Student: The target is a diguanylate cyclase domain-containing protein from Rhodococcus.

Target sequence: MSSRPGVGDALVFLIVCPDTASVEEAITLATRITELQIGADSAGHELRFTASVGVAVAGPEETRETLIRRADAAMYHAKATGRGYAVAP

Starting nanobody sequence: EVQLLESGGGLVQAGDSLRLSCAASGRTYSIVSAGWFRQAPGKEREFVAAIRLFSGNTYYADSVKGRFTISRDNAKNTVYLQMNSLKPEDTAIYYCAASNFYSGTQIYAEDFYNYWGQGTQVTVSS

Structure prediction before any mutation:
């Protein structure tokens, strides 16, 4: 959890891939998401969003639940370290 | 789960060129950033160069700009450091490093990288 001023709303995303063939597309999407930085509050002032993304690629016979959990863990590591995205090992 | 192996180090004379290679094996699809660090005797390990493997964007320490070029061959899971106009001050152990993280600002820091090779010695004599 960050207590620093200037970090506003944090958005979190999970991207899961059924195999390695979709990894490059997932990385492209994760990069675009993490580069989002503009919005406005209700008073019209520019807001900066931080986004944290976790990406996971399914292993052989991996269940949907374990895949999502791995993506979630990667996202939390990226968020905890102030990084845009991580790909689950 | 990811292993990095450097090669190409050696002894050269000032002014010479040398190309280092870093081959990655294992779950290489998870690696999105790569870089080179170096450590001279008695000094802290320092950043040399980095590359974002999917965009190709490159980053360099000021001391090597214009002389060193980092590049990649994603099909071979290999990253290169072309070192031209070598100086005795470039003498160091060179380490390949890789990360499964993306950050707009942290690519220069050692703790951004979670996989490291064993290092390869580069010695530049005058």
């Amino acid at each position: 959890m960050s207590s620093r001023p200037g970090v506003g709303d944090a958005l979190v995303f999970l991207i899961v891939c059924p195999d390695t063939a979709s990894v490059e597309e997932a990385i492209t999407l994760a990069t675009r998401i993490t580069e989002l930085q503009i919005g406005a509050d209700s008073a019209g002032h520019e807001l900066r969003f931080t986004a944290s993304v976790g990406v996971a690629v399914a292993g052989p016979e991996e269940t949907r639940e374990t895949l999502i959990r791995r993506a979630d863990a990667a996202m939390y590591h990226a968020k905890a370290t102030g990084r845009g995205y991580a790909v689950a090992p | 789960e990811v292993q990095l192996l450097e090669s190409g180090g050696g002894l050269v004379q000032a002014g010479d060129s040398l190309r280092l290679s870093c081959a990655a094996s294992g779950r290489t699809y998870s690696i999105v950033s790569a870089g080179w660090f170096r450590q001279a005797p008695g000094k802290e390990r320092e950043f040399v160069a980095a590359i974002r493997l999917f965009s190709g964007n490159t980053y360099y320490a000021d001391s090597v700009k214009g002389r060193f070029t980092i590049s990649r061959d994603n099909a071979k899971n290999t990253v290169y450091l072309q070192m031209n106009s070598l100086k005795p001050e470039d003498t160091a152990i060179y380490y390949c490093a890789a990360s499964n993280f993306y950050s707009g600002t942290q690519i220069y820091a050692e703790d951004f990288y979670n996989y490291w090779g064993q290092g390869t010695q580069v010695t530049v004599s005058s």

Every structure and effect here is a computational prediction, with nothing measured in a lab.

The first step is Y102F. The binder's Y102 rests against target T31 and Y85, hydrogen-bonds to E35, and pairs its backbone with those of G84 and Y85. What happens?

Tutor: The modelled interaction gets far weaker, so the starting design remains the baseline, the best so far on which each mutation is made. The mutant cannot be placed reliably on the target, leaving no contacts to read. Phenylalanine lacks only the hydroxyl, which suggests that the bond to target E35 matters.

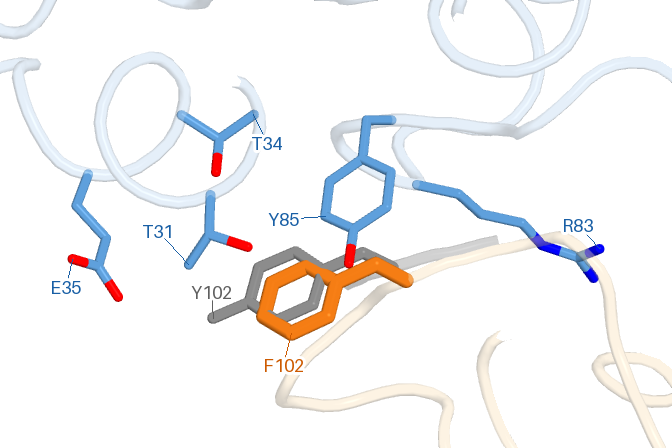
Y102F is shown near target T31, E35 and Y85, with the old side chain gray, the new one orange and target residues blue. The close-ups each come from a single predicted structure, whose polar contacts are dashed; some don't hold up in repeat predictions, and the text doesn't count them.

Student: What about N100I? The binder's N100 pairs backbone to backbone with target V87, and its side chain also hydrogen-bonds to that residue's backbone.

Tutor: It scores far below the baseline and is dropped. No trustworthy arrangement of the complex emerges. Isoleucine has no amide, so it probably removes a bond that helps align the binder's CDR3 loop with the target strand.

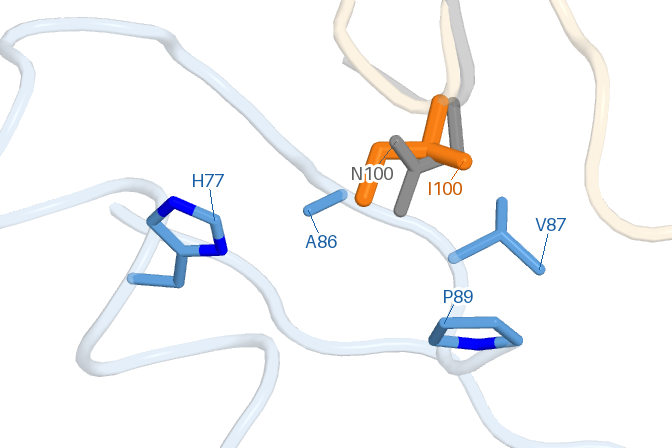
N100I is shown with target H77, A86, V87 and P89.

Student: And N100Y, replacing that same link to target V87 with tyrosine?

Tutor: This is predicted to be strongly deleterious, and N100 stays. The binder's placement is again uncertain. Tyrosine can hydrogen-bond, but its hydroxyl sits beyond a bulky ring, so the position seems to need asparagine's short polar reach.

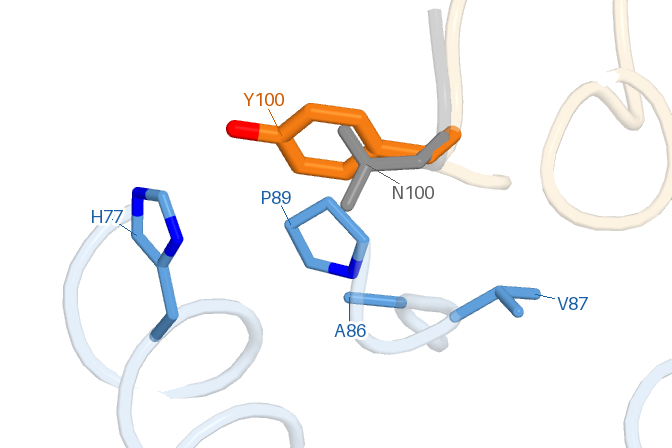
N100Y appears beside target H77, A86, V87 and P89.

Student: In the binder's CDR1 loop, S30 touches target V87. How does S30Y fare?

Tutor: It outperforms the starting design in silico and becomes the baseline. Y30 keeps the V87 contact and reaches target P89, while binder R27 loses its hydrogen bond to the P89 backbone. Laying a ring against two nonpolar side chains plausibly outweighs that loss.

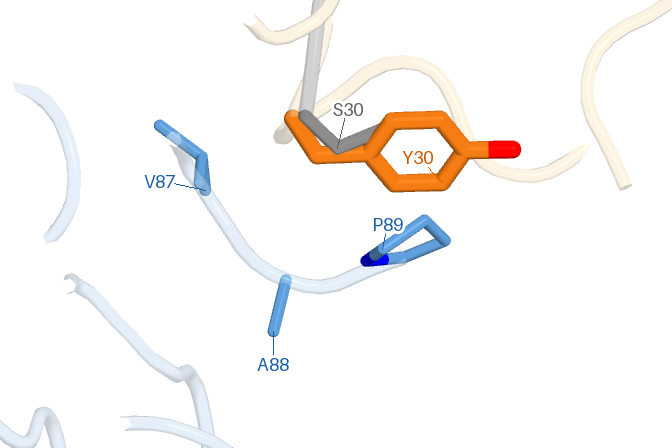
S30Y is shown with target V87, A88 and P89.

Student: The binder's S55, in CDR2, has no consistent contact with the target. What does S55F do?

Tutor: The modelled interaction becomes much weaker, so serine stays. F55 lies against target T28 and T31, but binder Y102 loses its own contact with T31. In this design, the new ring may compete with a more valuable residue for the same patch.

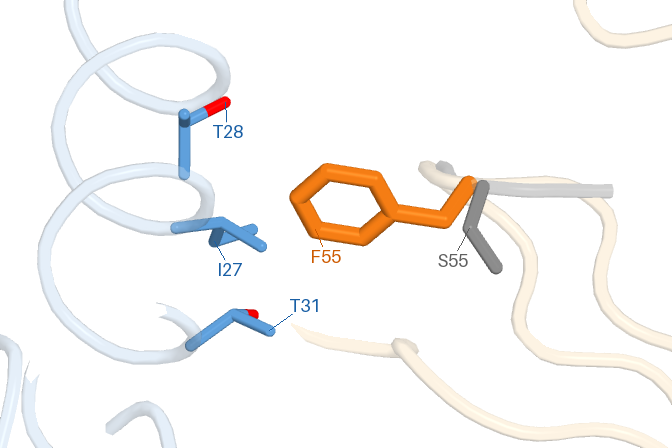
S55F appears near target I27, T28 and T31.

Student: Next door, binder F54 sits against E24 and I27 on a target helix. What comes of F54Y?

Tutor: It scores above the baseline and is carried forward with S30Y. Y54 touches the same residues, so the contacts don't explain the gain. Perhaps a ring with a polar tip better suits the boundary between nonpolar I27 and charged E24.

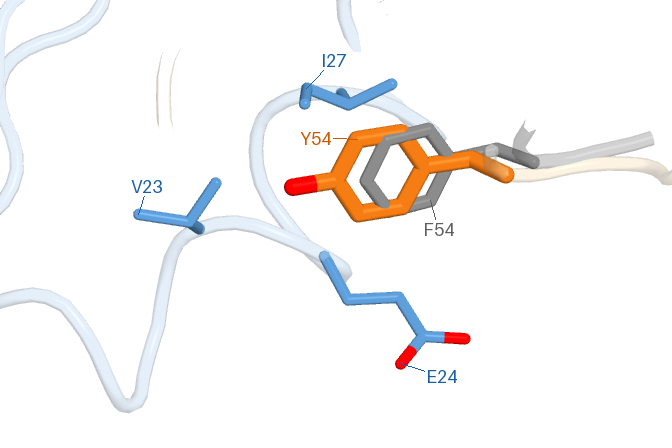
F54Y is shown with target V23, E24 and I27.

Student: In CDR3, binder Q106 hydrogen-bonds to the backbones of target T81 and G82, and both bonds to and leans on R83. How about Q106G?

Tutor: That mutation underperforms in silico and is discarded. G106 makes no lasting contact with the target. Glutamine's amide suits the exposed backbone where the target helix turns into a loop, and glycine likely gives up that hold while making CDR3 more flexible.

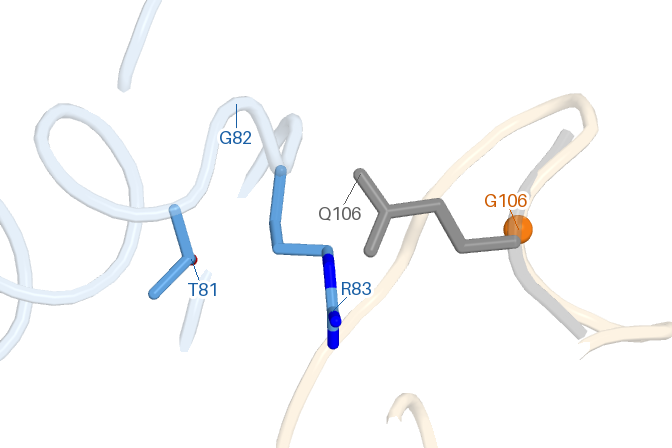
Q106G appears beside target T81, G82 and R83.

Student: Y102M replaces the binder tyrosine that touches target T31 and Y85 and bonds to E35 and the G84 and Y85 backbones. What is the prediction?

Tutor: It scores far below the baseline, which keeps Y102. Methionine retains only the packing and backbone bond with Y85. Binder F101 and S103 also come away from target R83, and Q106 loses its bond to target G82. The tyrosine may therefore help position the surrounding loop.

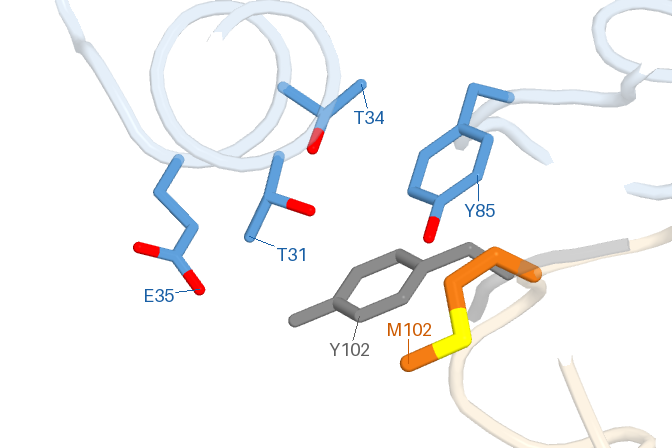
Y102M is shown with target T31, T34, E35 and Y85.

Student: Binder F101 nestles among target H77, A78, R83 and A86. What follows from F101L?

Tutor: The modelled interaction gets weaker, so F101 is retained. Leucine reaches only H77 and A86. Binder Y29 picks up target V87, but Y102 loses its contact with target T31 and its backbone bond to G84, and binder S103 leaves R83. Leucine probably underfills this hollow between helix and strand, letting its neighbours shift.

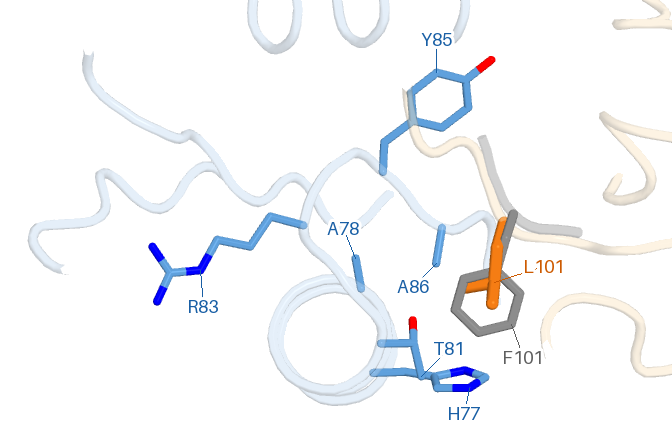
F101L is shown among target H77, A78, R83 and A86.

Student: The binder's Y30 lies against target V87 and P89. What does Y30S do, now that Y54 is present?

Tutor: The reversal is predicted to be deleterious, and Y30 stays. Serine touches only V87, while binder R27 regains its packing and hydrogen bond with P89. Those restored contacts apparently count for less than the tyrosine ring, with either residue at binder position 54.

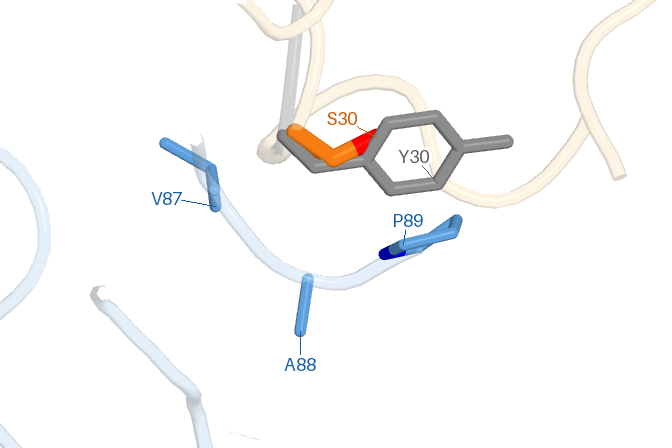
Y30S appears with target V87, A88 and P89.

Student: How about Y102W? It puts a different aromatic where the binder's tyrosine meets target T31, E35, G84 and Y85.

Tutor: It underperforms the baseline in silico and is set aside, though the drop is smaller than with phenylalanine or methionine. W102 keeps only the packing and backbone bond with Y85. Binder F101 and S103 lose target R83, and Q106 loses its bond to target T81. Meanwhile, binder R52 forms a salt bridge with E35, which may partly replace the missing tyrosine bond.

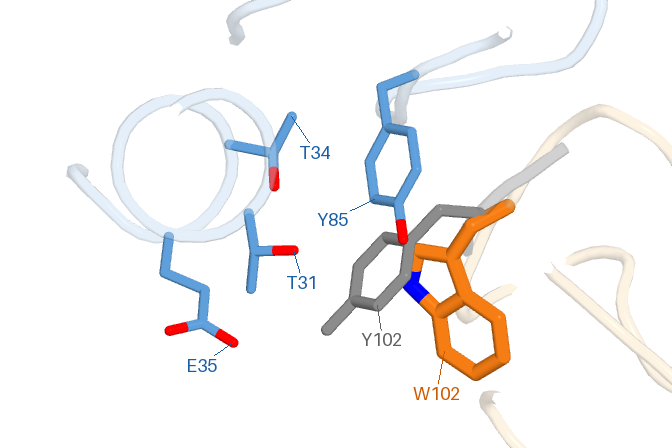
Y102W is shown near target T31, T34, E35 and Y85.

Student: In CDR1, binder Y29 currently rests on target T20 and V57. What is the effect of Y29F?

Tutor: It is predicted to be neutral, and the baseline keeps Y29. Phenylalanine touches the same residues. Here the ring seems to do the work, whereas removing the same hydroxyl at binder position 102 is very costly.

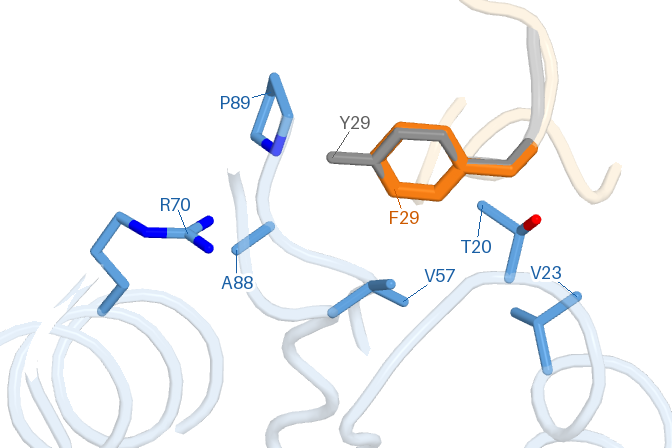
Y29F appears with target residues including T20, V23 and V57.

Student: Binder V32, also in CDR1, contacts target I27 and Y85. How does V32L turn out?

Tutor: The modelled interaction gets stronger, making S30Y+F54Y+V32L the baseline. L32 holds both contacts and adds target V87, which binder Y29 now touches too. The longer side chain likely fills the nonpolar space between the target's helix and strand more completely.

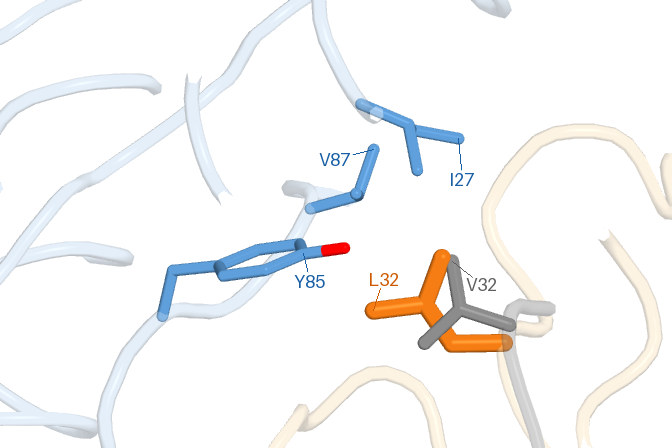
V32L is shown with target I27, Y85 and V87.

Student: On this baseline, binder S55 still lacks a regular partner on the target. What does S55F do here?

Tutor: It scores about level with the baseline and is not adopted. F55 now meets target I27 and T31, and binder Y102 keeps its T31 contact, which may be why the earlier large penalty disappears. The two backgrounds differ by F54Y+V32L, so neither mutation alone can be credited with the tolerance.

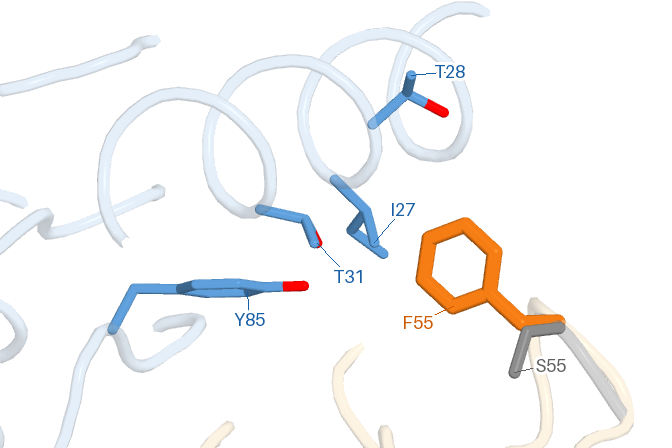
S55F appears beside target I27, T28, T31 and Y85.

Student: And Y102M on this baseline? The binder's tyrosine still touches target T31 and Y85, with hydrogen bonds to E35 and the G84 and Y85 backbones.

Tutor: It underperforms by a wide margin in silico, so Y102 remains. M102 again holds only Y85, and this time binder Q106 stops packing against target R83. The side effects differ between the two methionine steps, so the shared loss of T31, E35 and G84 is the likelier cause.

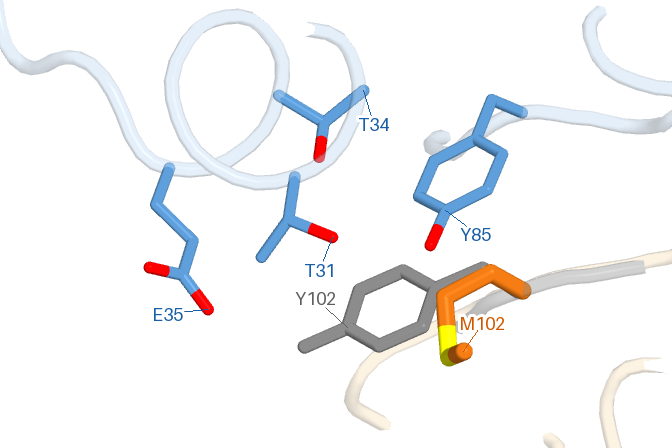
Y102M is shown beside target T31, T34, E35 and Y85.

Student: Binder Y115, in CDR3, only grazes target P89. What about Y115F?

Tutor: The modelled interaction is essentially unchanged, and the baseline stays. F115 is just as marginal against P89, so the hydroxyl probably has little to do at this edge of the interface.

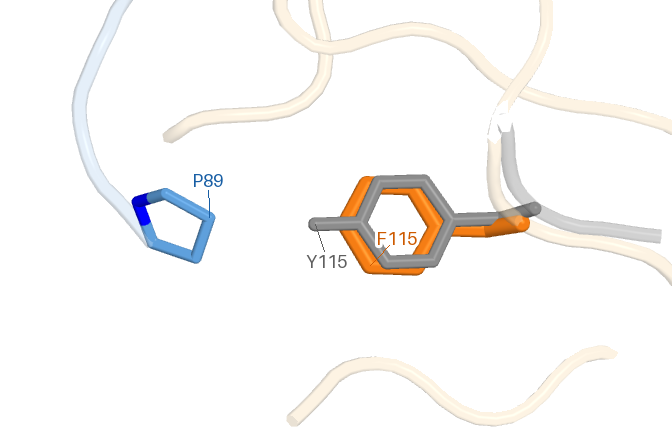
Y115F appears next to target P89.

Student: Which design comes out best overall?

Tutor: The nanobody carrying S30Y+V32L+F54Y, which scores far above the start and has a confidently predicted interface.

Final sequence: EVQLLESGGGLVQAGDSLRLSCAASGRTYYILSAGWFRQAPGKEREFVAAIRLYSGNTYYADSVKGRFTISRDNAKNTVYLQMNSLKPEDTAIYYCAASNFYSGTQIYAEDFYNYWGQGTQVTVSS

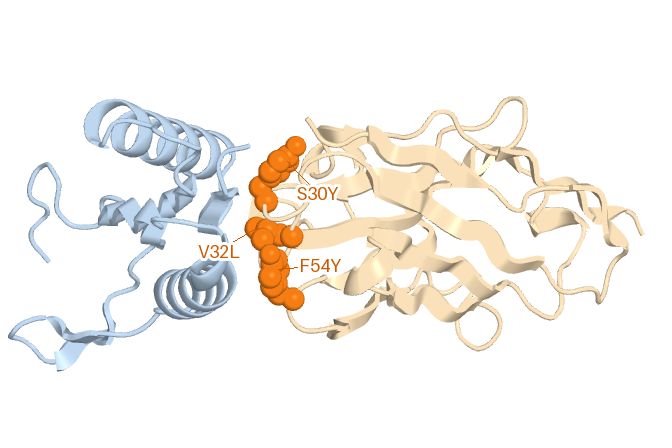
The whole final complex shows the target in pale blue and the binder in pale orange, with the S30Y+V32L+F54Y side chains as orange spheres.

Student: So what does this target want from a binder?

Tutor: The predictions favor a CDR3 that pairs its backbone with the target strand from G84 to V87 and anchors itself with specific side chains. On the binder, that means a short amide at N100 for the V87 backbone, an aromatic ring at F101 for the hollow by H77 and A86, and tyrosine at 102 to pack against T31 and Y85 while bonding to E35. Binder Q106 supplies a longer amide for target T81 to R83. Binder S103, D111 and F112 also surround R83, with D111 forming a salt bridge, though no step tests them.

Around that core, the predictions favor fuller packing: binder Y30 over target V87 and P89, binder L32 against I27, Y85 and V87, and binder Y54 beside E24 and I27. Tyrosine and phenylalanine serve about equally at binder positions 29 and 115.

They argue against replacing binder N100 or Y102 and against shrinking Y30, F101 or Q106. A bulky ring at binder position 55 is at best neutral, so added contacts look worthwhile only where they leave the CDR3 anchors in place.